# Designing a minibinder against a Nitrososphaerota ferredoxin family protein

The surface covered by the binder was a patchwork of short helices and cysteine-containing loops, with hydrophobic side chains lying alongside acidic ones. It belonged to a ferredoxin family protein from Nitrososphaerota, and the sequence used may represent only one domain. All structures and binding outcomes here were computed from models of the complex, not measured.

Target sequence: MSPPSVSSSPSTSQTALTQPTAEQTAPAASPGGQTTISLTGTGANYSKIEGPIDPEFKSKRQITGMYQGIKVWGPVDPPGQLGIWGTEVTVDFDICVADGACIEACPVNVFEWLDTPGHPASEKKPFMIREKDCIFCMACENVCPPQCVKIFQKN

Starting binder, 94 residues: QEVELEITMDVRGKEITNEMRMKFDPREVIEIMLRIRRVNKEKGKAIRAEITLRKVSPEWLGRLRQEIRRLNKDDPVLDEDDFFRQLAAPAPPQ

Computed backbone of the complex, before any changes:
């Protein structure tokens, strides 16, 4: 959980532990909507984790995959461990319990449900497929009961 | 030109208010409003979003009105009078 990868912080470029021991067999996809991870696999014996989402996760995690063009910050061992998804609109899928408040609250419809069968916290997640449409109102972050949503406003 | 936009929503009985200062042109504001109105209609009573524009010039508002009329020319998508009742009037410059 510790490897920061951001260059400007004194954090090392060390990618210590976020090794994907699970196989990520998604094919190298077309540039638009690239997918490099699968939602199926042999990852088991994970428990849901409690929030809030770590607001500093980008300095601690590596991007270990993509799903339909959305960045996935590891570790990822599907289906039981899915990581943190997104860039500006981020959700920790290992915390998310599929409450749906974020989808209900988004005034510009950033999210769709994504089936994640076999995940211990919930078997669907709010997938930020229209992340580029976010207007940074913070509604989804504010309403999420386990606080697994974090918005990073782009300047 | 920066436009100050305030969104207030009632989600599951919790009122949420956020203020944004972003570079919006009038077309972008209309598209945001249309998306929000669609979401409000689809989600029913539990969620309601209102947009208040602040610190906009009369010229900017005039362009907004022109864009609303352009979008409504064949099929009224936005009620211009209702839309402007929802917006905060810009303060006079002092």
């Amino acid at each position: 959980m510790s490897p920061p990868s951001v260059s400007s912080s004194p954090s090392t470029s060390q990618t210590a532990l976020t090794q994907p021991t699970a196989e990520q067999t998604a094919p190298a996809a077309s540039p638009g909507g690239q997918t490099t991870i699968s939602l199926t696999g042999t990852g088991a014996n994970y428990s849901k984790i409690e929030g809030p989402i770590d607001p500093e996760f980008k300095s601690k995690r590596q991007i270990t995959g993509m799903y339909q063009g959305i960045k996935v910050w590891g570790p990822v061992d599907p289906p039981g461990q899915l990581g943190i998804w997104g860039t500006e609109v981020t959700v920790d899928f290992d915390i998310c319990v599929a409450d749906g408040a974020c989808i209900e609250a988004c005034p510009v419809n950033v999210f769709e449900w994504l089936d994640t069968p076999g995940h211990p916290a919930s078997e669907k997640k709010p997938f930020m497929i229209r992340e580029k449409d976010c207007i940074f109102c913070m509604a989804c972050e504010n309403v999420c009961p386990p606080q697994c949503v974090k918005i990073f406003q782009k300047n | 030109q920066e436009v100050e936009l305030e969104i207030t929503m009632d989600v599951r009985g919790k009122e949420i208010t956020n203020e944004m200062r972003m570079k919006f042109d009038p077309r972008e504001v209309i598209e945001i409003m249309l998306r929000i109105r669609r979401v409000n209609k689809e989600k029913g009573k539990a969620i309601r979003a209102e947009i208040t524009l602040r610190k906009v010039s009369p010229e900017w508002l005039g362009r907004l009105r022109q864009e609303i009329r352009r979008l409504n020319k064949d099929d009224p998508v936005l009620d211009e009078d209702d839309f402007f009742r929802q917006l905060a009037a810009p303060a006079p410059p002092q």

The binder met this surface with two strands, its first helix and nearby loops. Strands 1 and 2 lay against the target's A105, P107 and the stretch from I135 to V143, while helix 1 ran past P107, V108 and D133. Every target residue discussed below is numbered 99 or higher, so lower numbers belong to the binder. Each mutant was made from the best design so far, called the incumbent, and compared with it.

## The acidic residues and the face of helix 1

The first mutant was R12H+I36A+I47F, and the predicted verdict was a large loss. In the starting design, R12 formed salt bridges with the target's D99 and E104, I36 lay against P107, and I47 touched E104. The mutant could not be placed reliably on the target, so its contacts were unknown. Histidine is shorter than arginine and mostly uncharged, which may have cost the salt bridges.

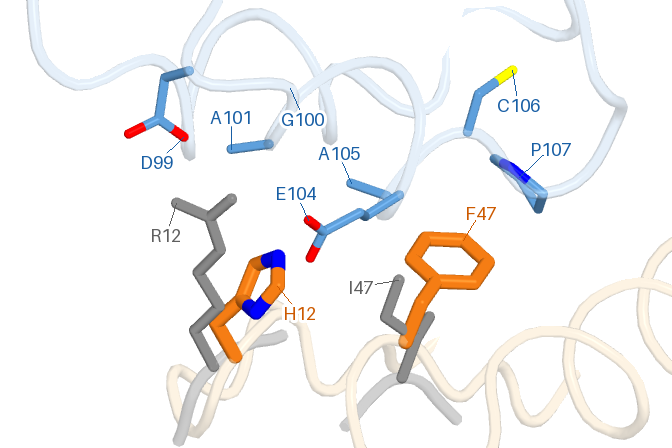
I47F and R12H near target D99, E104 and P107, with the mutant laid onto the earlier pose, old side chains in gray, new ones in orange and target residues in blue. Only one of the repeated predictions is pictured each time, with dashes for its possible hydrogen bonds; some don't hold up in repeat predictions, and the text doesn't count them.

With K14R+R35E+I36L introduced, predicted affinity fell. K14 had hydrogen-bonded to the backbone of target N142, and R35 had paired with D133 while resting on V108. No dependable binding arrangement emerged. The charge reversal was the natural suspect, since glutamate would repel the aspartate that arginine had attracted, although the other edits could have contributed.

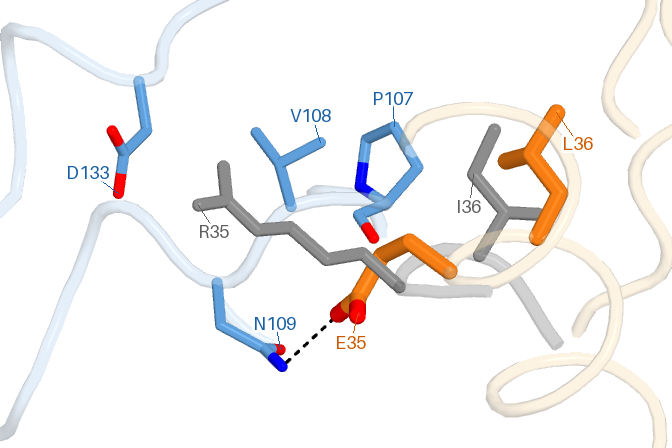
R35E and I36L beside target P107, V108 and D133.

There was reason to expect that K14N+I16Y+I36W+I47D made binding much weaker. I16 had rested against the target's A139 and N142, and I36 against P107. The mutant's position was uncertain, but large aromatic rings may have crowded both sites, and D47 would have brought a negative charge close to E104.

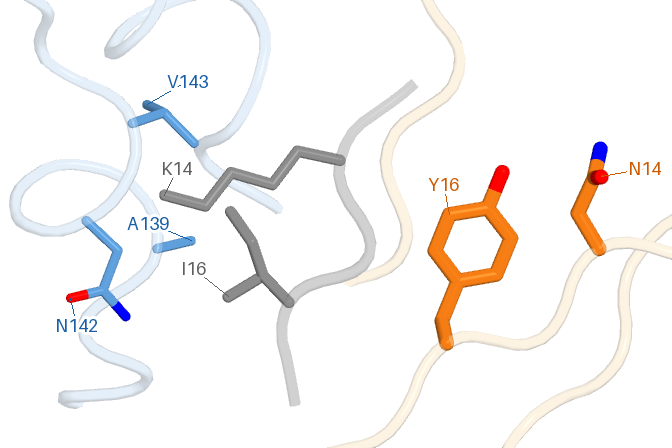
I16Y and K14N near target A139, N142 and V143, with the mutant laid onto the earlier pose.

With R35F+K43E in place, predicted binding was weaker than the incumbent's. Besides the R35 salt bridge, this put at risk a hydrogen bond from K43 to the backbone of target I103. Modelling did not settle on a complex. Phenylalanine cannot pair with D133, and glutamate is a poor partner for either a backbone carbonyl or the neighboring E104.

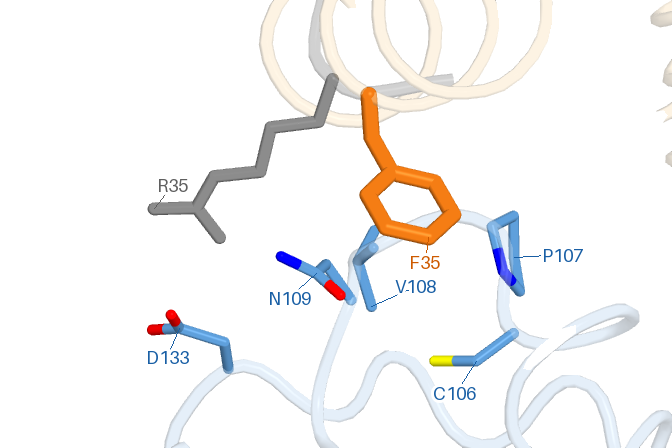
R35F near target V108 and D133, with the mutant laid onto the earlier pose.

The R35N+K43M mutant lost a great deal of predicted affinity. It also lacked a trustworthy placement. These edits removed the same positive charges without adding a negative one, which suggested that avoiding repulsion was not enough: the long, basic side chains were probably contributing something themselves.

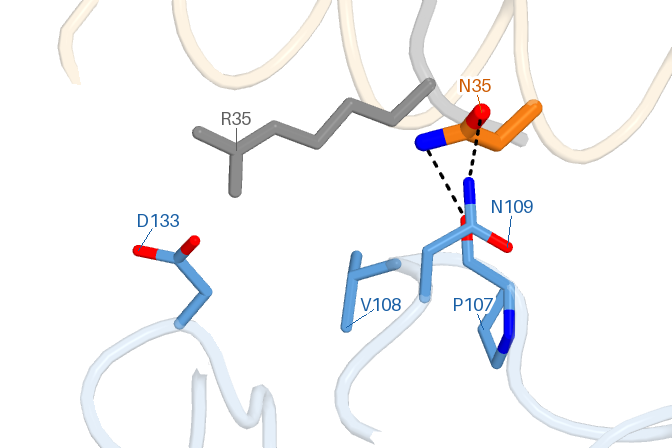
R35N beside target V108, N109 and D133.

For M9W+R12Y+R35F+K43Q, predicted binding went sharply down. M9 had sat among the target's A105, P107 and A139, where tryptophan might have been too bulky. The other edits stripped the charges facing D99, E104 and D133. With no credible complex to inspect, these possible causes could not be separated.

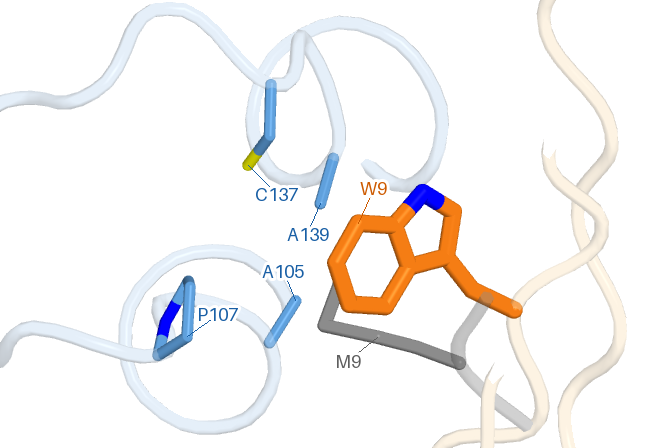
M9W among target A105, P107, C137 and A139.

Next came M9R+R12V+R35Y+I47V, with a heavy predicted loss as the verdict. The model again left the binder's location unresolved. Arginine at position 9 would have put a charge in a hydrophobic setting, while valine and tyrosine could not replace the salt bridges of R12 and R35. After all these mutants, the starting design was still the incumbent.

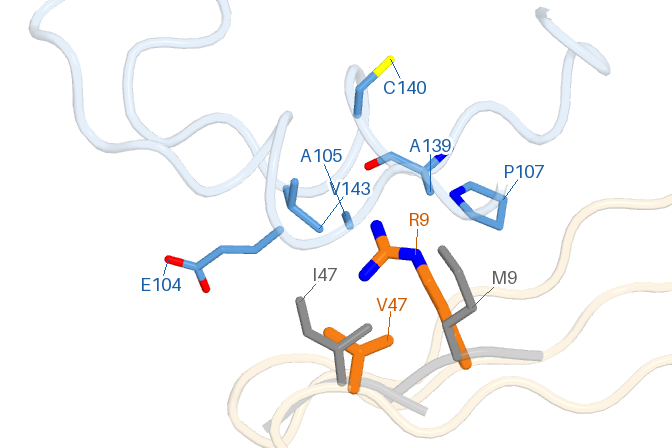
M9R and I47V near target E104, A105, P107 and A139, with the mutant laid onto the earlier pose.

## The target backbone from E104 to P107

Once I47T+F83L was introduced, predicted affinity rose. I47 had simply leaned on target E104, whereas T47 hydrogen-bonded to its backbone. Threonine keeps isoleucine's branched shape but adds a hydroxyl, a plausible advantage beside exposed backbone. Position 83, in helix 3, had no lasting target contact before or after, though an indirect effect remained possible. The gain came despite K14 and I16 losing their contacts with N142. Both edits were carried forward.

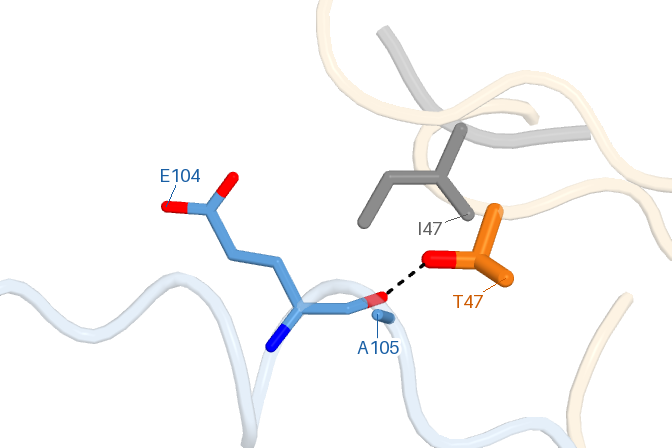
I47T beside target E104 and A105.

There were grounds to expect that M9V+E28R+V39T strengthened binding. In the incumbent, M9 touched the target's P107 and A139, and the smaller V9 kept these while adding A105 and C137. V39 had lain against P107, V108 and N109, whereas T39 retained only P107 but hydrogen-bonded to its backbone. Position 28 made no persistent contact in either form.

Elsewhere, binder I7 traded P107 for I135, V11 reached E104, and I16 regained N142. A compact residue at position 9 may have let the strands settle more closely, and the new hydroxyl may have helped too. All three edits passed into the new incumbent.

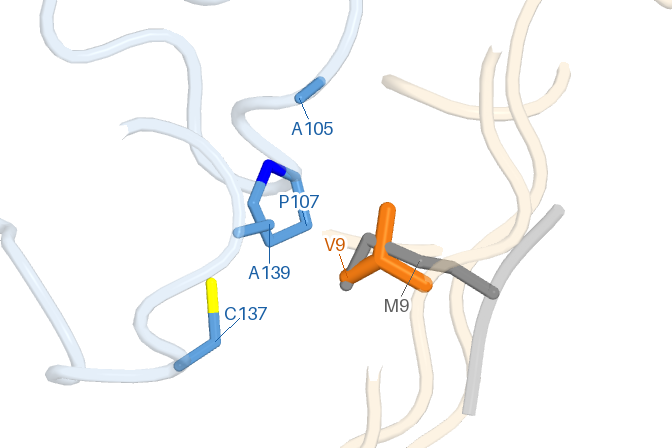
M9V among target A105, P107, C137 and A139.

## Around I135 and the neighboring charges

With E19I+K23P+I32D+F84L in place, binding was predicted to be stronger than the incumbent's. Only position 32 touched the target, and it lay against I135 both as isoleucine and as aspartate. The visible changes were elsewhere. R28 gained a hydrogen bond to the backbone of target K132, I36 met I135, and M20 moved onto Q153. Meanwhile M20 and M22 left F136, and R35 lost a hydrogen bond to the V108 backbone.

The edited residues' own contacts did not explain the gain. Isoleucine suits a strand and proline can stiffen a loop, so an effect on the binder's shape was possible. This mutant became the incumbent.

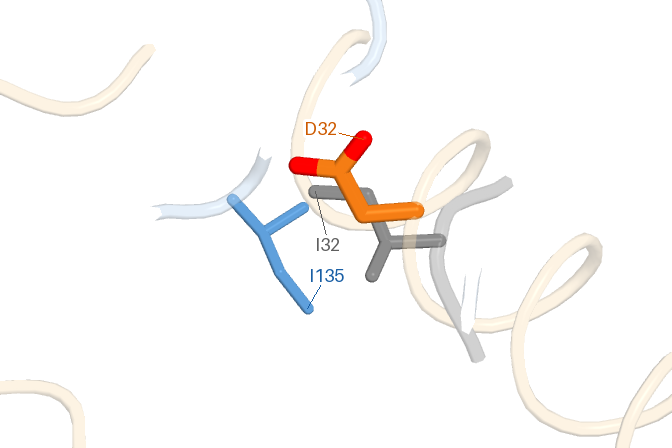
I32D beside target I135.

The I7V+R35Y+K43M mutant lost much of its predicted affinity. V7 kept the contacts of I7 with the target's I135 and C137. Y35 still lay on V108 and D133 and hydrogen-bonded to the V108 backbone, but the salt bridge was gone. K43 had by now been hydrogen-bonding to N109 and to the backbone of I103, E104 and C106, whereas M43 merely touched E104. R28 also lost its bond to K132. Some hydrophobic contacts appeared elsewhere, but apparently could not make up for the missing polar ones.

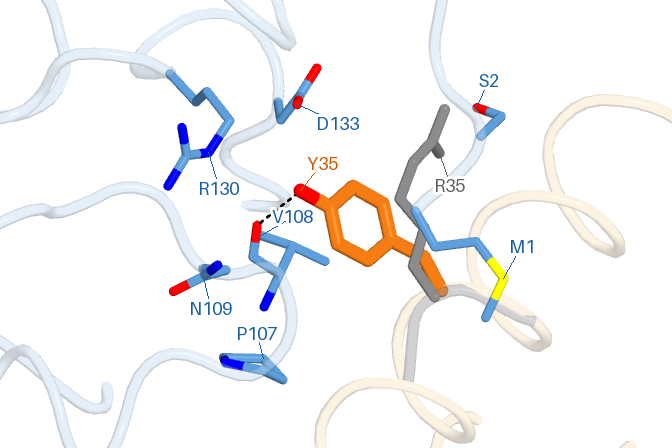
R35Y near target V108, N109 and D133, with the old binder laid onto the new pose.

For I7P+V11I+M20Q+R35E, predicted binding dropped steeply. I7 had covered the target's I135 and C137, V11 had touched E104 and A105, and M20 had rested on Q153. No reliable complex was obtained. Proline could have disrupted strand 1, and glutamate again replaced the partner of D133 with a like charge, so little could be concluded about the milder V11I.

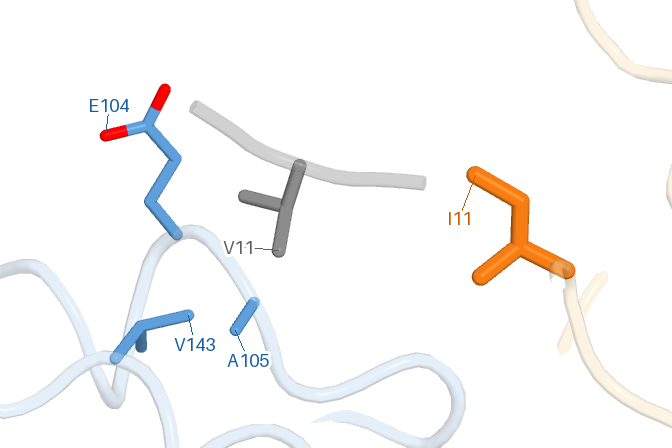
V11I near target E104, A105 and V143, with the mutant laid onto the earlier pose.

The verdict on R12E+N18Y+M20S+R35H was a large predicted loss. E12 made no lasting contact where R12 had bridged to the target's D99 and E104. Y18 stayed on C137 and M138 but lacked the hydrogen bond from N18 to the F136 backbone. S20 gained a hydrogen bond to Q153, and H35 gained one to the V108 backbone while giving up the D133 salt bridge. The new hydrogen bonds seemed a poor exchange for the charge pairs.

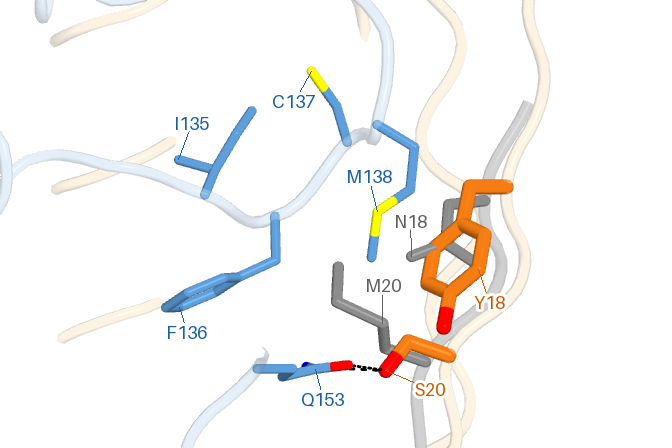
N18Y and M20S near target F136, C137, M138 and Q153.

## Strand 2 and the surrounding positions

With K14R+N40Q introduced, predicted affinity declined. K14 had only grazed the target's N142 and V143, while R14 hydrogen-bonded to the N142 backbone. Position 40 had no stable target contact either way. M20 regained F136, but R28 lost its bond to K132. These contacts offered no clear explanation, and showed that a new hydrogen bond need not mean a better design.

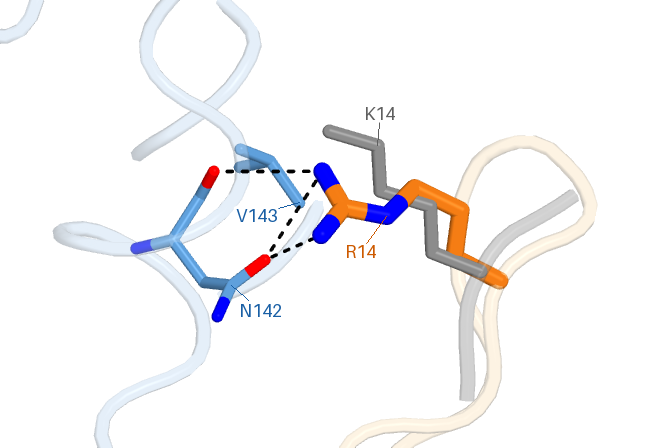
K14R beside target N142 and V143.

There was reason to expect weaker binding from R21P+K73R. Neither position engaged the target before or after, and the only contact change was M20 returning to F136. The cause may have lain within the binder: proline lacks a backbone NH and could have disturbed strand 2, which carried I16, N18 and M20.

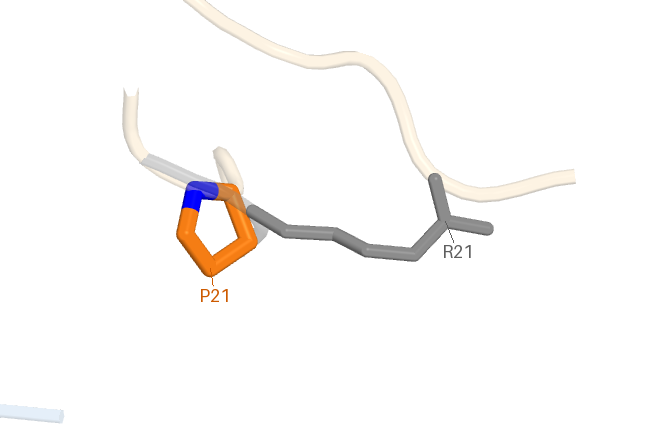
R21P, with no target residue close enough to be drawn.

With R12L+I16V+E42Q+A49L in place, predicted binding was far weaker than the incumbent's. The mutant found no convincing position on the target. Leucine could not supply the salt bridges of R12, valine shortened the side chain lying on A139 and N142, and L49 added bulk where alanine had fitted against P107. E42 had only brushed N109, making it a less likely cause.

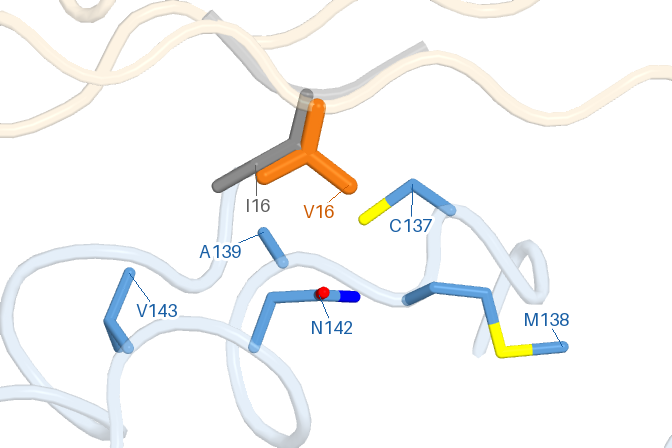
I16V near target A139, N142 and V143.

The V9M+D32L+T39V+T47I mutant gave up a large part of its predicted affinity. It restored the starting residues at positions 9, 39 and 47 and put leucine at the contact with target I135. Its placement was uncertain, but the hydroxyls that had bonded to the P107 and E104 backbones were necessarily gone. The result supported the earlier edits as a group without singling one out.

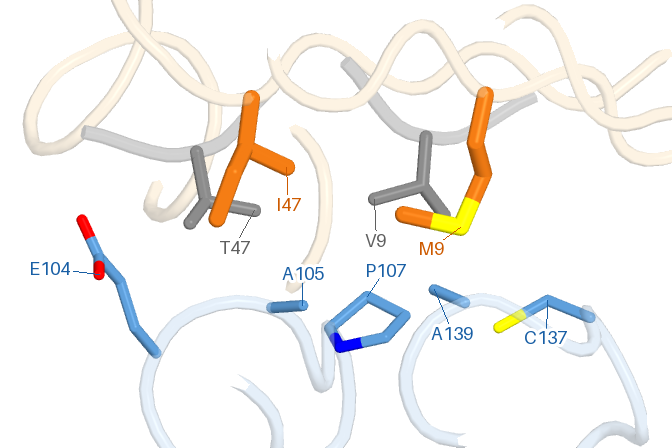
V9M and T47I near target E104, A105, P107 and A139.

For K14R+K45G+A46R, predicted binding stayed about level. R14 again hydrogen-bonded to the backbone of target N142. Position 45 remained out of contact, R46 lost the faint touch of A46 on E104, and T47 picked up side-chain packing there. Since K14R had now appeared with both losses and a neutral result, its hydrogen bond showed no evident benefit. The incumbent stayed.

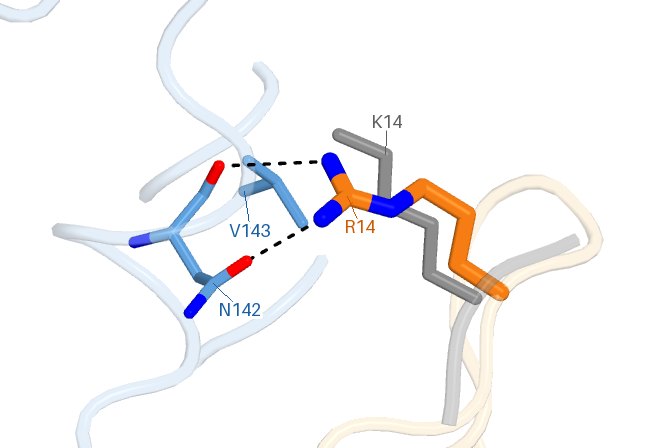
K14R next to target N142 and V143.

## The whole interface

The best design was the incumbent established by E19I+K23P+I32D+F84L, which also carried I47T+F83L and M9V+E28R+V39T. It was predicted to bind far better than the starting design, and its interface was modelled with confidence.

Final binder: QEVELEITVDVRGKEITNIMRMPFDPRRVIEDMLRIRRTNKEKGKATRAEITLRKVSPEWLGRLRQEIRRLNKDDPVLDEDDLLRQLAAPAPPQ

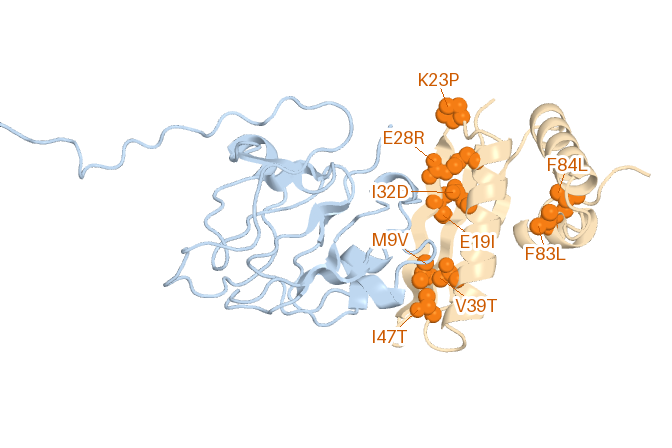
The final complex, with the target in pale blue, the binder in pale orange and side chains that differ from the start as orange spheres.

The predictions favored long, positively charged side chains at three binder positions: R12 facing the target's D99 and E104, R35 facing D133, and K43 reaching the backbone around I103 to C106. Every mutant that replaced one of them fared worse, although none did so in isolation. Threonines at 39 and 47 were favored for bonding to the P107 and E104 backbones, supported by N18 at F136 and R28 at K132.

Between these polar anchors, the predictions favored modest hydrophobic side chains: I7 and I36 on target I135, V9 among P107, C137 and A139, V11 on A105, I16 on A139, and A49 on P107. They argued against acidic or neutral replacements for the basic anchors, bulky rings at positions 9, 16 and 36, and proline within the contacting strands. Because edits always came in groups, these preferences were better supported as a pattern than at any single position.